The target was an antibiotic biosynthesis monooxygenase from Cytophagales, or possibly one domain of it. The site combined a helical surface with a neighbouring strand and loop, and the binder was a 126-residue nanobody, numbered sequentially along its chain.

Target sequence: MSIQVFTVASLEAKEGKLEELKQILVGLAEKTRQEKGNIEYLIIEDPSKPHSLFSIEKWENEEAESKHWKTPHLKDTLAKAEGLLAGEPTMHINKGNLLF

Starting nanobody: QVQLQESGGGLVAAGGSLRLSCAASGNNLSSYAMGWYRQAPGKERELVASIFSPEGTEYADSVKGRFTISRDNAKNTVYLAMASLKPEDTAVYYCAAFSRYSFALGRPSPDKVSYWGQGTQVTVSS

Predicted structure:
């Protein structure tokens, strides 16, 4: 069985920076979906959390998820985000078999 | 909240081997990059080895080819296998956890470490 990687990340924007953060994260997602082994890469907002954005990600395996973190588009995005974020992003990463 | 506990230190003759372990409790380590630092008497803490992923290991030049970092996420444990030990490897060795975000920005300085272990003494006799 293939062990897939599922990630949820949470990012909080500084006051007045949410729209700029959205733009760079959407750009990241567009490039990330072209990576070998990315199954999904969603950027979402929750209206009840007005400064927060979330990524919901699925990766074919650990190797694909690890290579993502070395890509120029991720590194460029993180560098641009540094001045936009109220704090360090949080992540929850799970590895397992998809049940349905 | 992550708590890190090192083990496996001790006294060893030059040319010998030791394996350090770092067990985590609280949260699992899969969302962190992990590293080993060491601090010799009178010196600053220096990064010895780091592991982001199975393919993402880095080593200080002074330990390349002699030390191996690895992790077992099922056991929530990080290891440092040390071989061909030299007296200059004598130090307190600390396990450290960084967010993957900080690690990806290339900033593994001690002030960016999210969690430190308590340290384990390694003494290499000549």
């Amino acid at each position: 069985m293939s062990i897939q990687v599922f990630t949820v990340a949470s990012l909080e924007a500084k006051e007045g920076k949410l729209e700029e953060l959205k733009q760079i994260l959407v750009g990241l997602a567009e490039k990330t979906r072209q990576e070998k082994g990315n199954i999904e890469y969603l950027i979402i907002e929750d209206p009840s959390k007005p400064h927060s954005l979330f990524s919901i990600e699925k990766w074919e395996n650990e190797e694909a998820e690890s290579k993502h973190w070395k890509t120029p588009h991720l590194k460029d995005t993180l560098a641009k985000a540094e001045g936009l974020l109220a704090g360090e992003p949080t992540m929850h990463i799970n590895k397992g078999n998809l049940l349905f | 909240q992550v708590q890190l506990q090192e083990s496996g230190g001790g006294l060893v003759a030059a040319g010998g081997s030791l394996r350090l372990s770092c067990a985590a409790s609280g949260n699992n380590l899969s969302s962190y990059a992990m590293g080993w630092y060491r601090q010799a008497p009178g010196k600053e803490r220096e990064l010895v080895a780091s592991i982001f992923s199975p393919e993402g290991t880095e080593y200080a030049d002074s330990v390349k080819g002699r030390f191996t970092i690895s992790r077992d996420n099922a056991k929530n444990t990080v290891y440092l296998a040390m071989a061909s030990l030299k007296p200059e490897d004598t130090a307190v060795y600390y396990c450290a956890a960084f967010s993957r975000y900080s690690f990806a920005l290339g900033r593994p300085s001690p002030d960016k470490v999210s969690y430190w272990g308590q340290g384990t003494q390694v003494t290499v006799s000549s």

All structures and binding effects described here were computed rather than measured, however plausible they may seem. Each mutant was built on the best design so far, called the working design, and compared with it.

The first mutant carried S102→W in CDR3, where the serine hydrogen-bonded to target E88. Predicted binding was improved, and this became the working design. Tryptophan kept that bond and binder S99 lost its own to E88, while binder N28 gained contacts with target M91, H92 and I93. The benefit may therefore have been indirect.

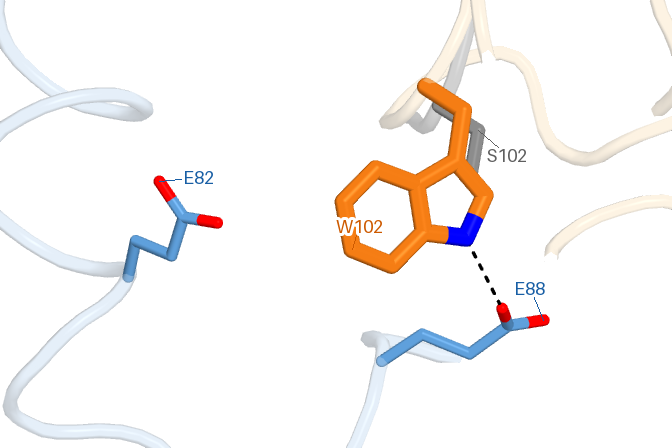
S102→W beside target E82 and E88, with the old side chain gray, the new one orange and target residues blue. The close-ups each come from a single predicted structure, whose polar contacts are dashed; the description keeps to bonds found in a majority of the models.

In CDR2, F52→Y was combined with S53→K. The phenylalanine had rested against target S66 and W69, and the serine had hydrogen-bonded to S66. The pair was predicted to weaken binding. Tyrosine found no stable partner and lysine only grazed target E65 and S66, so the lost contacts were a likely cause.

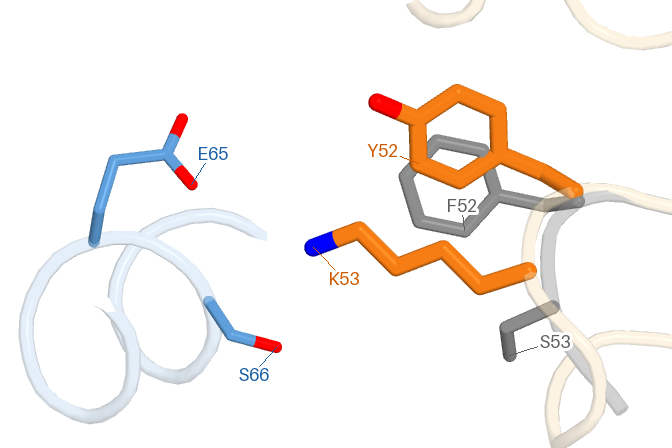
F52→Y and S53→K near target E65 and S66, with the old binder overlaid on the new pose.

L105→M altered a CDR3 leucine lying against target L78 and A79. Predicted binding was unchanged, and leucine stayed. Methionine touched L78 and E82, apparently trading one patch of packing for another of similar value.

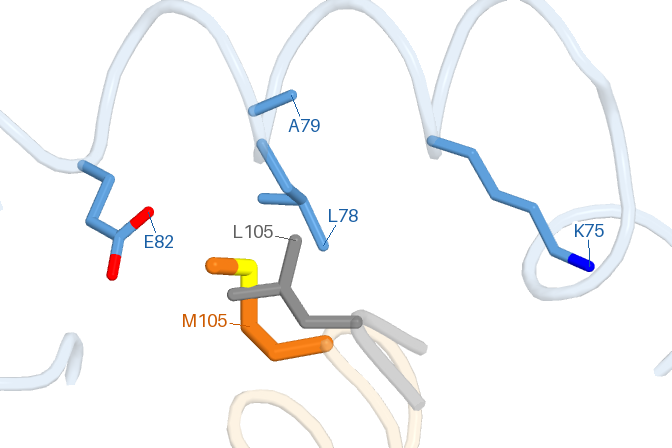
L105→M among target K75, L78, A79 and E82.

The next mutant joined E55→S, at a CDR2 glutamate salt-bridged to target K70, with Y101→L, at a CDR3 tyrosine packed against target L78, L85 and P89. It was expected to be a far weaker binder. No reliable pose emerged, and the cost of removing the charge could not be separated from that of removing the ring.

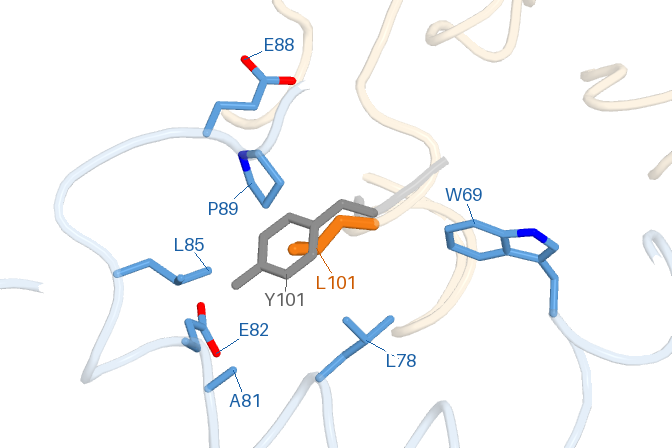
Y101→L with target residues including L78, L85, E88 and P89.

S30→T in CDR1 accompanied L105→F. The serine had touched target I93, and the leucine target L78 and A79. Predicted binding was reduced. Threonine bonded to the I93 backbone and reached target K95, and phenylalanine kept the leucine's partners, but binder N28 lost its bond to I93. Threonine may merely have displaced a useful interaction, though neither mutation was tested alone.

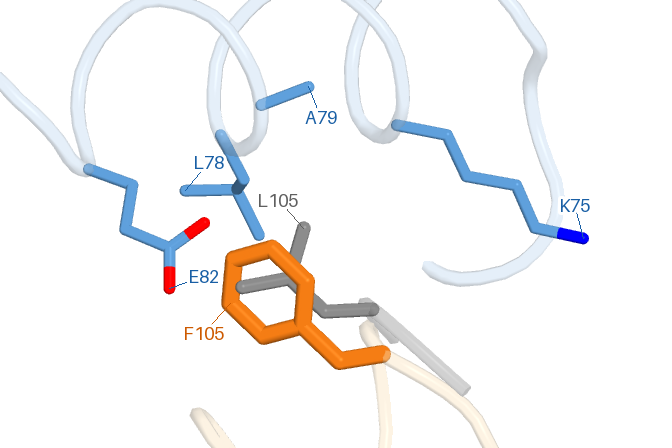
L105→F among target K75, L78, A79 and E82.

S99→G removed a CDR3 side chain that only brushed target E88, P89 and M91. This mutant was expected to be a weaker binder. Glycine retained a faint contact with E88. So small a change explained little, although glycine's flexibility might have loosened the loop.

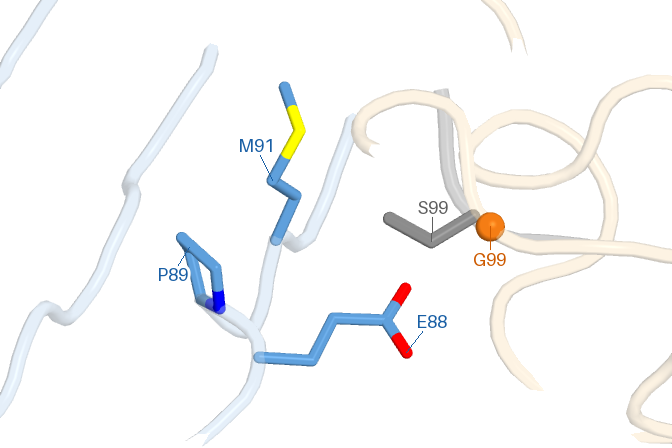
S99→G near target E88, P89 and M91.

N28→T was paired with W102→H. The CDR1 asparagine had bonded to the backbone of target M91 and I93 and packed against H92, while the tryptophan bonded to target E88. Together they were predicted to weaken binding. Histidine still engaged E88, whereas threonine made no lasting contact and binder S30 left I93. This pointed toward position 28, where an amide suits exposed strand backbone by both donating and accepting hydrogen bonds.

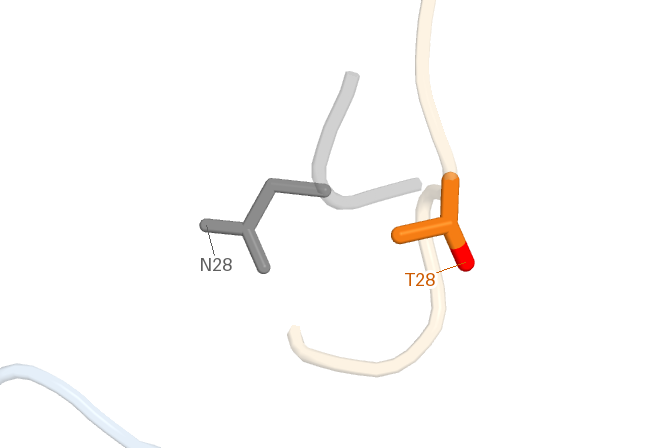
N28→T, with the old binder overlaid on the new pose and no target residue close enough to draw.

G56→K changed a CDR2 glycine at the fringe of target K70. Predicted binding was greatly reduced, and the complex could not be modelled with confidence. Repulsion between the lysines was a plausible cause.

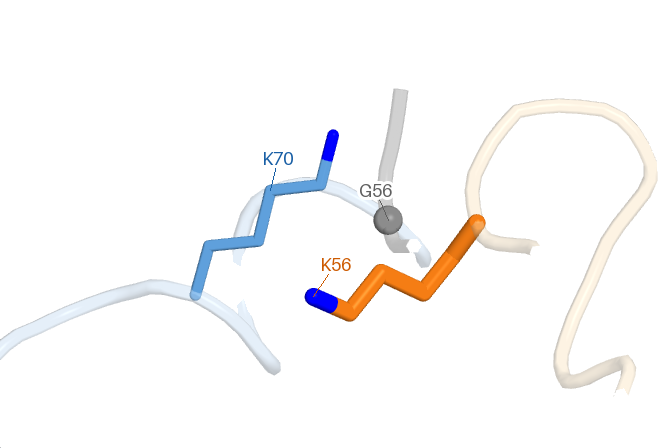
G56→K beside target K70.

N28→P and S53→E replaced the asparagine bonded to the target strand and the serine bonded to target S66. The result was expected to be a weaker binder. Glutamate formed a salt bridge with target K95 and a backbone hydrogen bond with S66, but approached the like-charged target E62. Proline held no steady contact, and binder S30 and S31 also lost their packing on the strand. The release of CDR1 probably outweighed any gain.

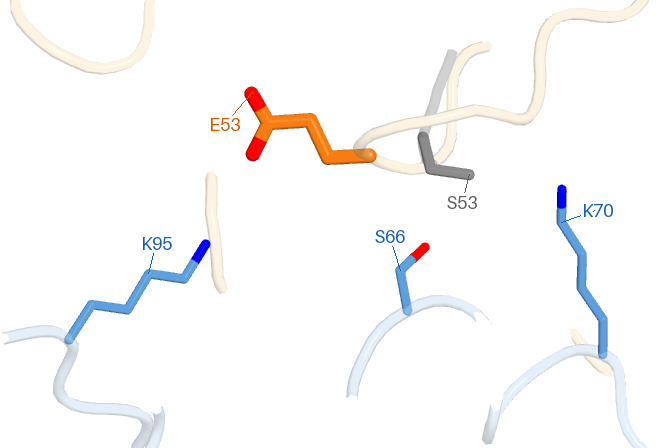
S53→E with target S66, K70 and K95.

F52→W enlarged the ring lying on target S66 and W69, while W102→N replaced the residue bonded to target E88. Predicted binding was about the same, and neither was kept. The new tryptophan touched only S66, asparagine preserved the E88 bond, and binder S99 regained its own. Position 102 thus seemed not to require a large ring, unless the mutations offset each other.

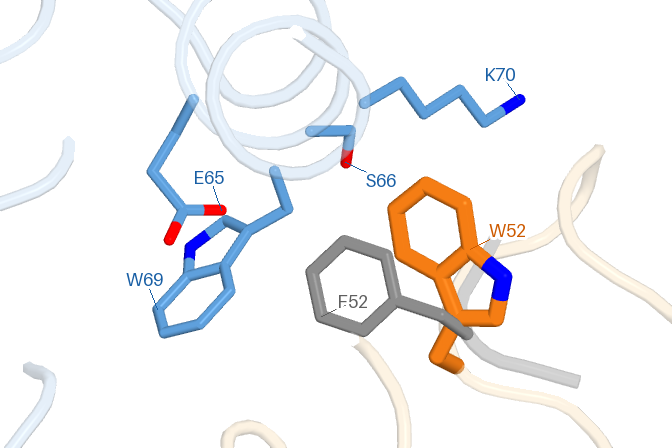
F52→W near target E65, S66, W69 and K70.

Y101→R exchanged the tyrosine that covered target L78, L85 and P89. It was predicted to leave binding essentially unaltered, so tyrosine remained. Arginine packed along L78, E88 and P89 and formed a salt bridge with E88, perhaps compensating for the contacts that binder N28, S30 and S31 lost with target I93.

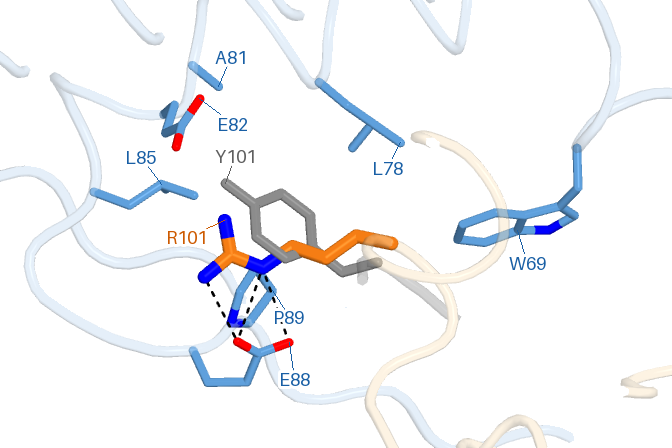
Y101→R with target residues including L78, L85, E88 and P89.

Y101→V put a short, branched side chain in place of the same tyrosine on target L78, L85 and P89. Predicted binding was reduced. Valine kept L78 and P89 but missed L85, and binder N28 and S30 again lost contacts with target I93. Unlike arginine, it offered no salt bridge in return, suggesting that hydrophobicity without reach was insufficient.

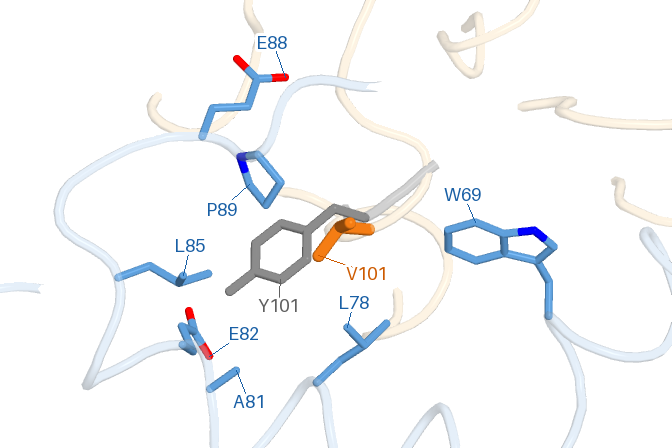
Y101→V with target residues including L78, L85, E88 and P89.

R107→K concerned a CDR3 arginine that had paired with target E82 in the starting design but had no steady partner in the working design. The mutation was predicted to strengthen binding and was carried forward. Lysine restored the salt bridge with E82, presumably because its shorter side chain placed the charge better.

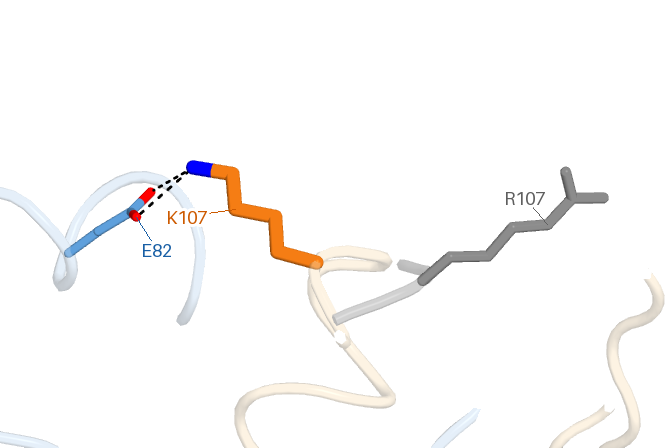
R107→K beside target E82, with the old binder overlaid on the new pose.

A104→V enlarged a CDR3 alanine that rested on target W69. Predicted binding showed no clear change, and alanine was retained. Valine additionally reached target K75 and L78, but this wider packing brought no evident benefit.

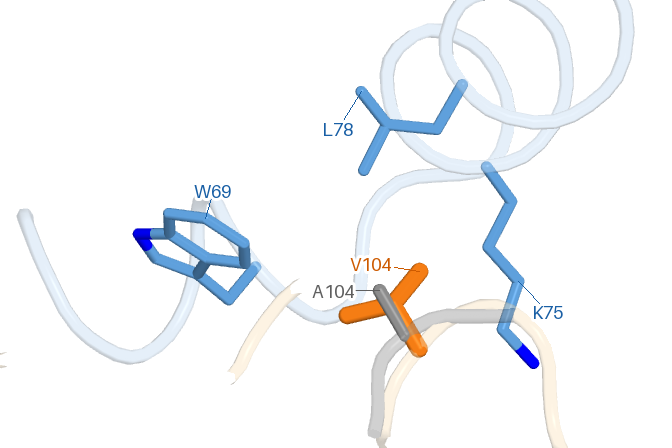
A104→V among target W69, K75 and L78.

E55→D shortened the acid salt-bridged to target K70, and G56→F replaced the glycine that skimmed the same lysine. This mutant was expected to be a stronger binder and became the working design. Aspartate kept the salt bridge and added a backbone hydrogen bond with K70, while phenylalanine lay against target W69 and K70. Either could have contributed. Given the earlier lysine mutant, position 56 appeared to accept bulk without positive charge.

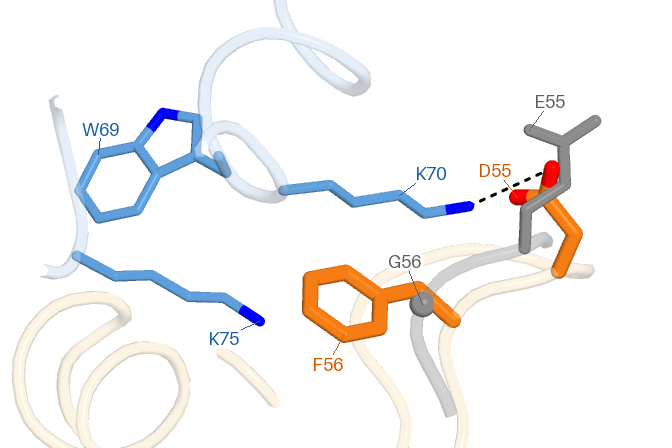
E55→D and G56→F near target W69, K70 and K75.

F98→L, at a CDR3 residue with no stable target contact, was combined with A104→V, at the alanine touching target W69. Predicted binding was improved, and both were adopted. Valine again spanned target W69, K75 and L78, leucine made no steady contact, and binder S53 lost its bond to target S66. The contacts did not explain the gain, since valine alone had been neutral. Leucine may have adjusted the loop, or valine may have suited the altered CDR2.

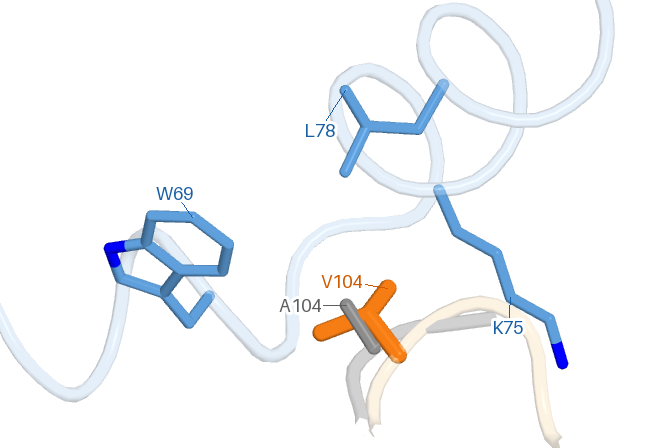
A104→V with target W69, K75 and L78.

This mutant was the best design overall, carrying E55→D, G56→F, F98→L, S102→W, A104→V and R107→K. Its interface was modelled with confidence, and it was expected to be a far stronger binder than the starting nanobody.

Final nanobody: QVQLQESGGGLVAAGGSLRLSCAASGNNLSSYAMGWYRQAPGKERELVASIFSPDFTEYADSVKGRFTISRDNAKNTVYLAMASLKPEDTAVYYCAALSRYWFVLGKPSPDKVSYWGQGTQVTVSS

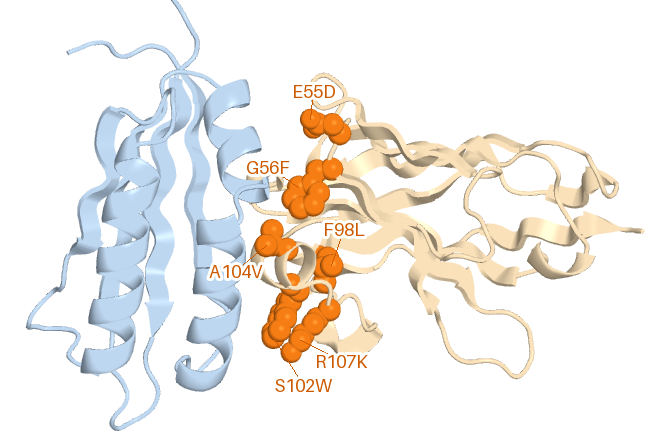
The final complex, with the target pale blue, the binder pale orange and side chains that differ from the start as orange spheres.

For this target, the predictions favored nonpolar packing bordered by matched charges. Binder F52, V104 and L105 covered the helical surface around target W69 and L78, with methionine tolerated at 105. Position 101 needed a long side chain, tyrosine or arginine, toward target L78, E88 and P89, and position 102 a hydrogen bond to E88. Binder N28, supported by S30 and S31, held the target strand from M91 to I93, which binder R100 also touched. Charges were paired between binder R100 and target E65, binder K107 and target E82, and binder D55 and target K70, with an uncharged ring alongside at 56.

The predictions disfavored lysine at 56, glycine at 99 and valine at 101. Replacements of binder N28 or S53, and loss of the acid at 55, also fared poorly, though each was tested only alongside another mutation.